The target is a bacterial nitroreductase domain-containing protein.

Target sequence: MADHSERERNKARKRVNDHMSRYLKSGGEDGHIWGGAPTLLLTTIGRESGNPNTTPLIYGRDGNHYILVASRSGAPRNPGWYRNLSKTPDVEIQIKTCHVPARARTATPEEKPALWSIMANIWPPFLEYQSRTDRDIPVVVLEVKR

Starting antibody Fv: VH: QVQLQESGPGLVKPSETLSLTCTVSGFSLKYYSIHWVRQAPGKGLEWLGVIYNQGYTSYNTPFTSRLTISVDTSKNQFSLKLSSVTAADTAVYYCARLDLGAFDHWGQGTLVTVSS VL: EIVLTQSPDFQSVTPKEKVTITCRASQSVDSLLHWYQQKPDQSPKLLIKHASELVSGIPSRFSGSGSGTDFTLTINSLEAEDAATYYCQQSLDIPYTFGQGTKLEIK

The two are predicted to dock like this:
């Protein structure tokens, strides 16, 4: 379990790093569509280190807002980027060459079903990720600043 | 009453561009995506691609250089263009609505024949 | 890409009998597997979604089961109108793919 889990985590980390490198080198022309879904780069402030952390994520739109899902593929704990923005909600997103400051918030129970539907129709595997965990997977709304 | 309807010319010459329109009604484009699927005569179903509500597209690998999918939301119309067609592109073309991974509504399909 | 392989390709069936069609995925698709019926000159019609969820308006003689790589569509008491081609489809990963189809005919 531990050796296989560590190997799988290392493979996943390499894939994420490769994706981010292509995205950054090309200004988003390579990597904006990944796995058949649109992605952005989210930069959050590390909740302990205070250092910026950048992660590629599938995203959707609801009007002028950007929508993210804190699924971590159904792992039992919320992803680090979600925990970071819960502490420091001022974040930055990069979409292709555009850098956009935003303020993050967790979707309310009232708005979550509609936003979840948007995201699951972009990436149906989110349905399976929720089935893998007892945690209520958060949906994040990014509101563009200014 | 969810409705999808494909339209376009039934005959296209080789090397030309196949151009189709799908008009939809009875649901919000905000919550659903429209996909294109085709079926060669006597053959199975082949997924072609999608346009997402943020305007980005994803295409099946063999079609990435020839396929363009677009939308005009003011008209509830989706367009498919497939360039440089050959006889292998002869098929019934469908648009279909995706709901949580399944295609729950389909247009009637339109046959496109590629012939000189 | 995820390949879906159906069995059998073709089956000649007698009314009132139980029919089983299988779909095997080349890798796990979890429960993101759906079944369609297509009659000649008609569009596909969704029967079962998410492996086992019967779609509203579909007769209860249809059922689906399975998860991961092995899935089954069952027609418990075949009716003449069920003569059609049946397809499975996965939505785990782009490109979405369909099985090659299973044609059912009446004996």
């Amino acid at each position: 379990m531990a050796d296989h889990s560590e190997r799988e985590r290392n493979k996943a980390r390499k894939r994420v790093n490769d994706h981010m490198s292509r995205y950054l080198k090309s200004g988003g022309e390579d990597g904006h569509i990944w796995g058949g879904a649109p992605t952005l780069l989210l930069t959050t402030i590390g909740r302990e280190s205070g250092n910026p952390n950048t992660t590629p994520l599938i995203y959707g739109r609801d009007g002028n807002h950007y929508i993210l899902v804190a699924s971590r593929s159904g792992a039992p704990r919320n992803p680090g980027w979600y925990r970071n923005l819960s502490k420091t909600p001022d974040v930055e997103i990069q979409i292709k060459t555009c850098h956009v400051p935003a303020r993050a918030r967790t979707a309310t129970p009232e708005e979550k079903p509609a936003l979840w539907s948007i995201m699951a129709n972009i990436w149906p595997p989110f349905l399976e990720y929720q089935s893998r965990t007892d945690r209520d997977i958060p949906v994040v709304v990014l509101e563009v600043k200014r | 009453q969810v409705q999808l309807q494909e339209s376009g010319p039934g005959l296209v010459k080789p090397s030309e561009t196949l151009s189709l329109t799908c008009t939809v009604s009875g649901f919000s484009l905000k919550y659903y995506s429209i996909h294109w699927v085709r079926q060669a005569p006597g053959k199975g179903l082949e997924w072609l691609g999608v346009i997402y509500n943020q305007g980005y597209t994803s295409y099946n690998t063999p079609f990435t250089s020839r396929l363009t999918i677009s939308v005009d939301t003011s008209k509830n119309q989706f367009s498919l263009k497939l360039s440089s067609v050959t006889a292998a592109d002869t098929a019934v073309y469908y648009c279909a609505r995706l709901d949580l991974g399944a295609f729950d509504h389909w247009g009637q399909g339109t046959l496109v024949t590629v012939s000189s | 890409e995820i390949v879906l392989t159906q069995s059998p390709d073709f089956q000649s069936v007698t009314p009132k009998e139980k029919v089983t069609i299988t779909c095997r995925a080349s890798q796990s698709v979890d429960s993101l597997l759906h079944w369609y019926q297509q009659k000649p000159d008609q569009s596909p019609k969704l029967l079962i979604k998410h492996a086992s969820e019967l779609v509203s308006g579909i007769p209860s003689r249809f059922s689906g089961s399975g998860s991961g790589t092995d899935f089954t569509l069952t027609i418990n008491s075949l009716e003449a109108e069920d003569a059609a081609t049946y397809y499975c489809q996965q939505s785990l990963d782009i490109p979405y793919t369909f099985g090659q189809g299973t044609k059912l005919e009446i004996k």

Nothing here has been measured in a lab: the structures and all effects on binding are computed predictions.

Basically, H:N53Q/H:D99R/H:L100G/L:S91G pushes predicted binding sharply downward. (H: and L: mark the antibody's heavy and light chains, each numbered sequentially; target residues have no prefix.) In the starting design, H:Asn53 hydrogen-bonds to the backbone of Arg61, the H:Leu100 backbone bonds to Asn121, H:Asp99 grazes Asn121, and L:Ser91 rests on Pro124. The variant has no reliable pose. The new glycines may loosen both CDR3 loops, but no substitution can be singled out. The starting design remains the incumbent, the best so far.

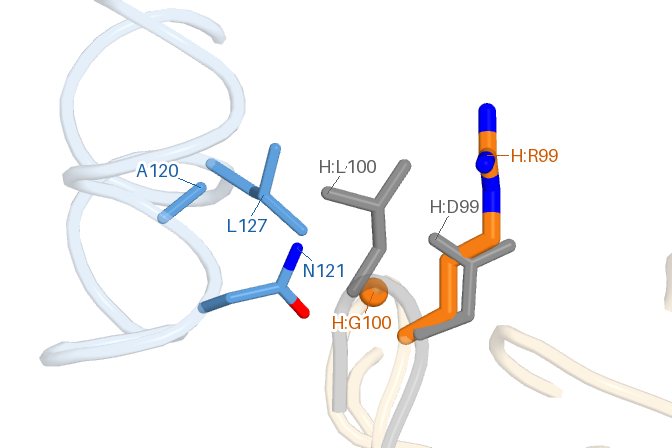
H:L100G and H:D99R overlaid on the earlier pose, with old side chains gray, new ones orange, and the target's Ala120, Asn121 and Leu127 blue. Here and below, any dashes link polar atoms that lie close in one sampled model; the text counts only contacts that most of the models share.

Following H:Y31R/H:L100N/L:Y96F, modelled binding is greatly reduced. H:Tyr31, in CDR-H1, lies against Ala114 and Ile118 on a target helix, while L:Tyr96 only brushes Pro124. The new contacts are uncertain, but a charged arginine plausibly suits that nonpolar helix face less well than a ring does.

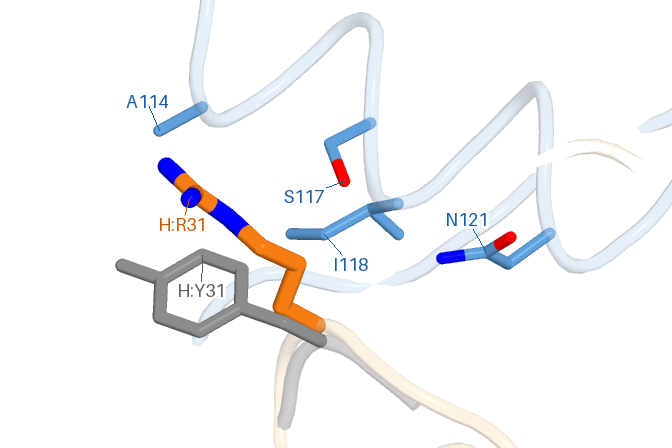
H:Y31R beside Ala114, Ser117, Ile118 and Asn121.

Seemingly, the L:H50D variant's predicted affinity is far lower than the incumbent's. L:His50, in CDR-L2, makes only glancing contact with Leu127, and the variant cannot be placed with confidence. The contacts do not explain so large a loss.

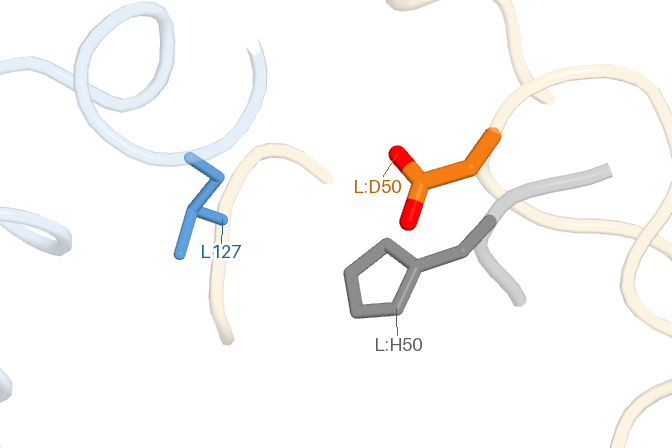
L:H50D next to Leu127.

Basically, L:L92F moves predicted binding almost nowhere. In CDR-L3, the leucine skims Trp123 and Pro125, whereas phenylalanine settles against Pro125. Aromatic rings often pair well with proline, but this contact brings no clear benefit, and the incumbent stays.

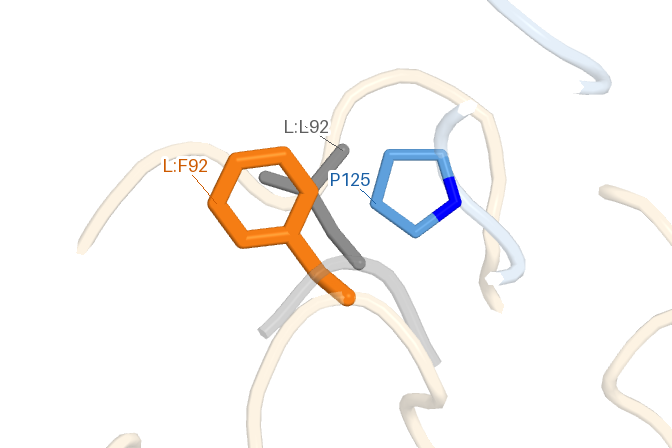
L:L92F next to Pro125.

Following H:Y31F/H:Y52V/L:Y96L, computed binding falls steeply. H:Tyr52, in CDR-H2, covers Gly36, Ala37, Pro38 and Ile122 and hydrogen-bonds to the Gly36 backbone. Valine probably cannot span that surface, though with no trustworthy pose and other substitutions alongside, the cause stays open.

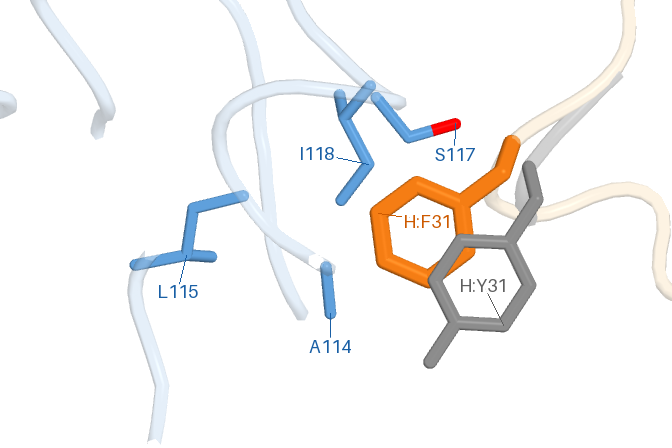
H:Y31F overlaid on the earlier pose, near Ala114, Leu115, Ser117 and Ile118.

The H:S33T/H:Y52Q/H:T57Y/H:L98Q variant's predicted affinity is lower than the incumbent's. It trades the H:Tyr52 ring for a flexible polar chain and alters light contacts at H:Ser33 (Asn121), H:Thr57 (Ile33) and H:Leu98 (Asn121 and Pro124). Lost nonpolar packing could contribute, but the new arrangement is unresolved.

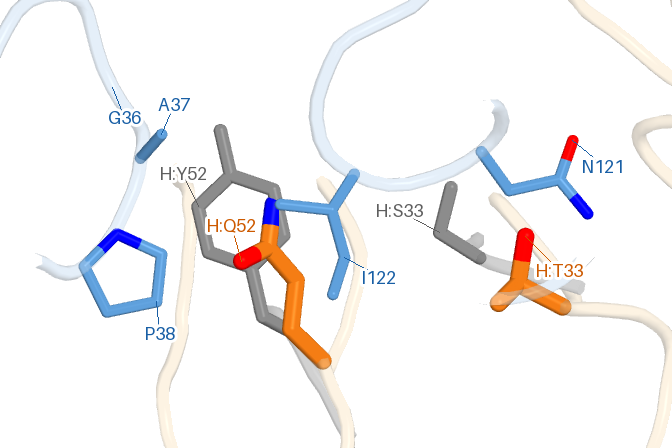
H:Y52Q and H:S33T with Gly36, Ala37, Pro38, Asn121 and Ile122.

Basically, H:Y52I leaves modelled binding about where it is. Isoleucine keeps only the Pro38 contact, while H:Ser58 switches from leaning on Gly36 to hydrogen-bonding with its backbone, perhaps offsetting the loss. Tyrosine appears dispensable here, but the substitution is not kept.

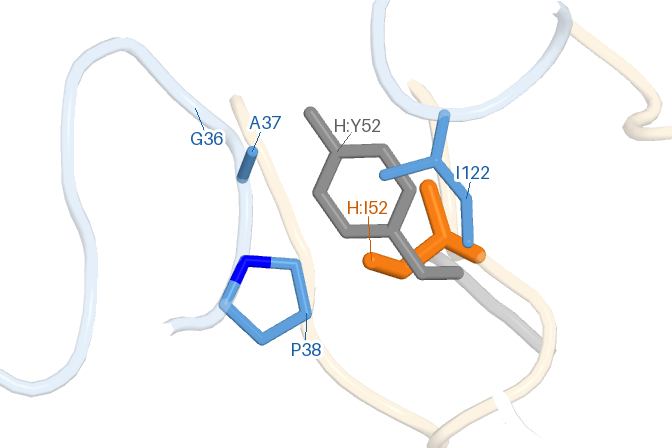
H:Y52I among Gly36, Ala37, Pro38 and Ile122.

Following H:T57V/H:L100Y/L:I94Y, predicted binding is reduced. In the incumbent, H:Leu100 bonds to Asn121 through its backbone and L:Ile94 sits against Gly36. Bulky tyrosines might crowd either spot, although there is no dependable structure to confirm it.

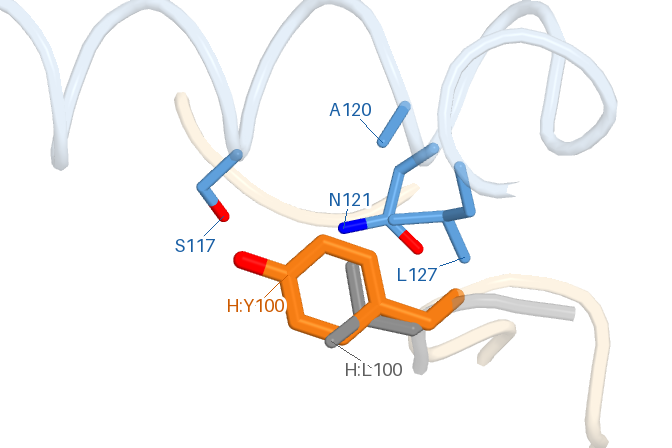
H:L100Y near Ser117, Ala120, Asn121 and Leu127.

Seemingly, the H:L98Y variant's computed affinity is much lower than the incumbent's. H:Leu98, in CDR-H3, just reaches Asn121 and Pro124, and the tyrosine version finds no convincing pose. So large an effect from so light a contact suggests that leucine supports the loop's shape or fills a tight space.

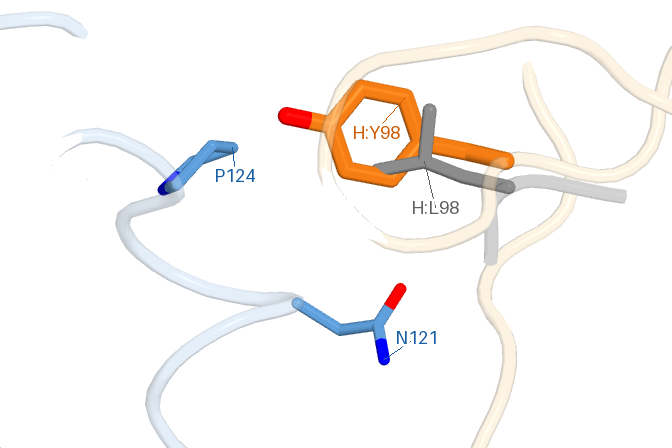
H:L98Y beside Asn121 and Pro124.

Basically, H:Y52F pushes predicted binding upward, and this variant becomes the incumbent. Phenylalanine retains the packing against Gly36, Ala37, Pro38 and Ile122. The tyrosine's hydrogen bond to the Gly36 backbone disappears, but H:Ser58 supplies one, as it does with H:Y52I. The advantage over isoleucine probably comes from having that bond together with the ring's broad coverage.

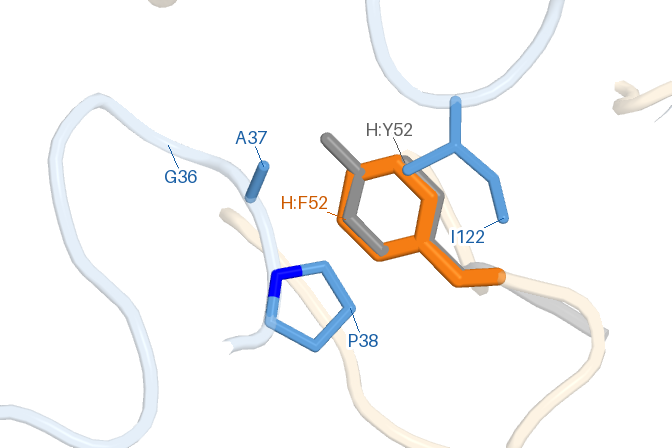
H:Y52F among Gly36, Ala37, Pro38 and Ile122.

Following H:L98D, modelled binding drops a long way. The leucine now only grazes Asn121, and the aspartate's contacts cannot be assigned. With both a larger ring and a small acid faring badly, this position seems to need leucine's size and nonpolar character.

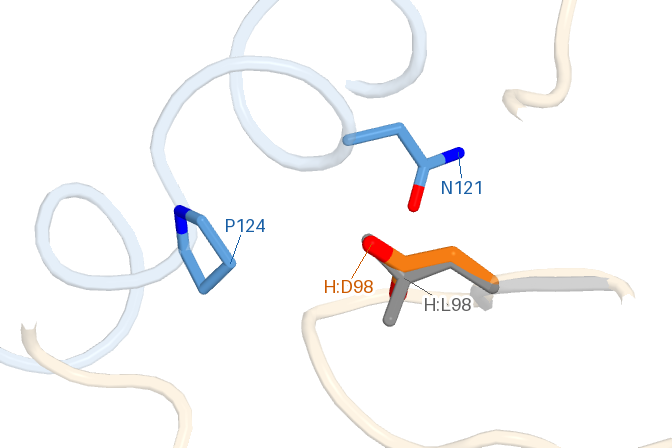
H:L98D overlaid on the earlier pose, beside Asn121 and Pro124.

The H:Y31N/H:Y56F/H:D99S variant's expected affinity is far below the incumbent's. Beforehand, H:Tyr31 covers Ala114 and Ile118, H:Tyr56 leans on His32, and H:Asp99 brushes Asn121; afterward, the placement is unclear. Every variant replacing H:Tyr31 has done poorly, which hints that it matters, though none changes it alone.

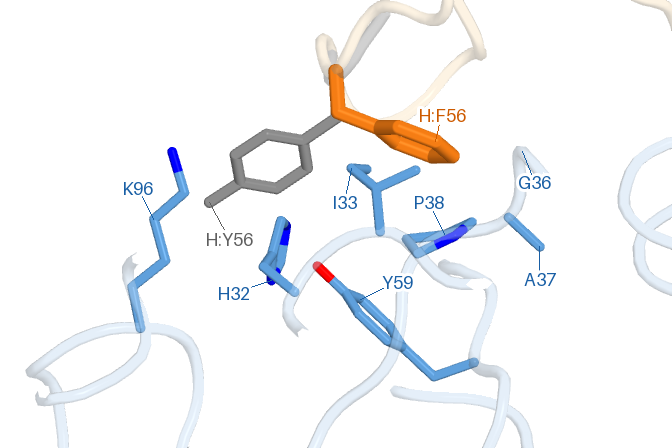
H:Y56F with His32, Ile33, Pro38, Tyr59 and Lys96.

Basically, H:S33T/H:Y56E/L:D30E/L:I94S lifts predicted binding, and the whole set carries forward. H:Glu56 keeps the packing on His32, adds a hydrogen bond to it, contacts Pro38 and forms a salt bridge with Lys96. That charge pairing is a plausible source of the gain, though it is not isolated. H:Thr33 still only skims Asn121, and L:Glu30, like the aspartate before it, pairs with Arg132 while lying against the similarly charged Glu128. L:Ser94 gives up the packing on Gly36. Elsewhere, H:Phe52 loses Ala37 and H:Ser58 loses its bond to Gly36.

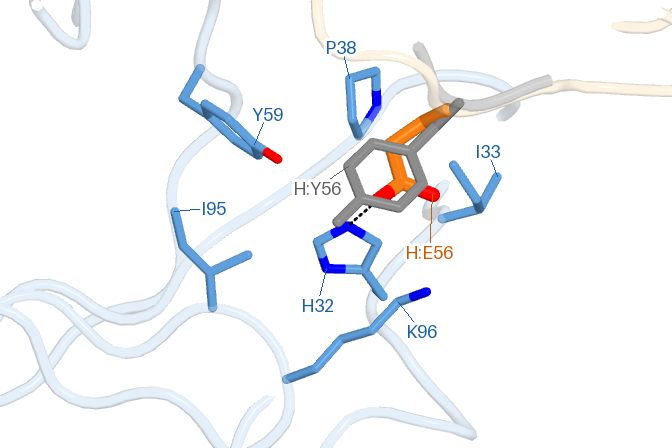
H:Y56E with His32, Ile33, Pro38, Tyr59 and Lys96.

Following H:G101Y/L:S31E/L:L32Y/L:S94I, computed binding is heavily reduced. In the incumbent, L:Leu32 of CDR-L1 nestles against Pro124, Pro125 and Glu128, H:Gly101 lies close to Asn121 and Pro124, and L:Ser31 brushes Glu128. No credible pose emerges, but the tyrosines may overfill this region, and the new glutamate may repel Glu128.

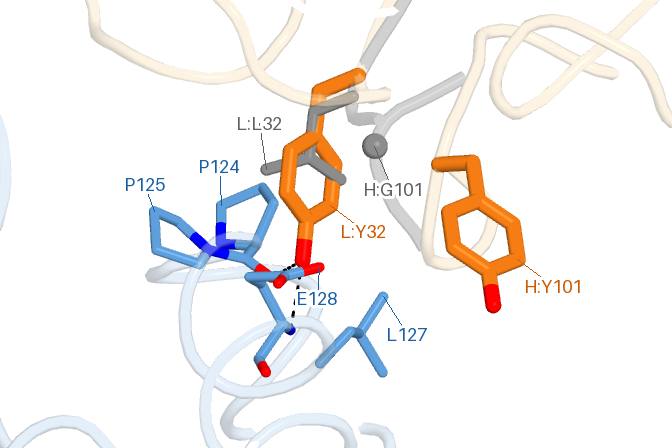
L:L32Y and H:G101Y near Pro124, Pro125, Leu127 and Glu128.

Seemingly, the H:Q54D/L:L92F/L:D93S variant's predicted affinity is higher than the incumbent's, so it takes over. H:Gln54 bonds to the backbone of Tyr59; the shorter H:Asp54 bonds to its side chain instead, staying against Tyr59 and Arg61 but leaving Pro38. Its charge may complement Arg61, which H:Asn53 now also packs against. L:Phe92 again meets Pro125, L:Ser93 has no steady contact, and H:Glu56 loses its His32 hydrogen bond and Pro38 contact. L:L92F alone is neutral in the starting design, so the gain may lie in the other substitutions or in the combination.

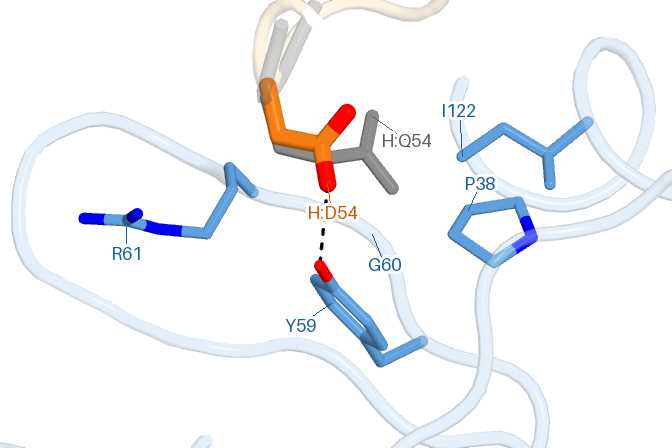
H:Q54D with Pro38, Tyr59, Gly60, Arg61 and Ile122.

This last variant is the best overall, with a confidently modelled interface and predicted binding far better than at the start. It carries H:S33T/H:Y52F/H:Q54D/H:Y56E and L:D30E/L:L92F/L:D93S/L:I94S.

Final design: VH: QVQLQESGPGLVKPSETLSLTCTVSGFSLKYYTIHWVRQAPGKGLEWLGVIFNDGETSYNTPFTSRLTISVDTSKNQFSLKLSSVTAADTAVYYCARLDLGAFDHWGQGTLVTVSS VL: EIVLTQSPDFQSVTPKEKVTITCRASQSVESLLHWYQQKPDQSPKLLIKHASELVSGIPSRFSGSGSGTDFTLTINSLEAEDAATYYCQQSFSSPYTFGQGTKLEIK

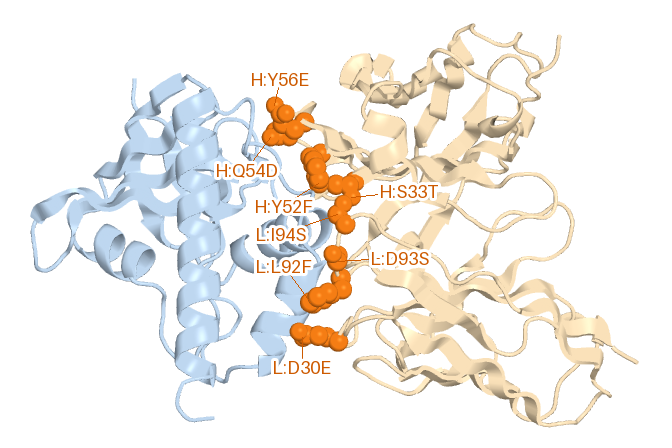
The final complex, with the target pale blue, the antibody pale orange, and side chains that differ from the start as orange spheres.

For this target, the predictions favor well-fitted nonpolar packing flanked by complementary charges. The clearest preference is for phenylalanine at H:52, over Pro38 and Ile122. Nearby, the favored design places acids close to basic residues, H:Glu56 by Lys96 and H:Asp54 by Tyr59 and Arg61, though each arrives with other substitutions. H:Lys30 and L:Glu30 make salt bridges with Asp62 and Arg132, respectively.

Along the target's helices, the predictions favor keeping an aromatic H:Tyr31 on Ala114 and Ile118, a compact L:Ser91 on Pro124, and a nonpolar L:Leu32 across Pro124 and Pro125, with room for L:Phe92 alongside. Asn121 is a hub: it hydrogen-bonds with the backbones of H:Tyr31 and H:Leu100 and, in the final model, with H:Thr33, while H:Leu98 packs against it.

The clearest things to avoid are tyrosine or aspartate at H:98 and aspartate at L:50, each predicted to be very costly on its own despite the faint contact it replaces. More broadly, every variant that alters H:98 through H:101 loses ground, so the predictions favor leaving that stretch of CDR-H3 intact.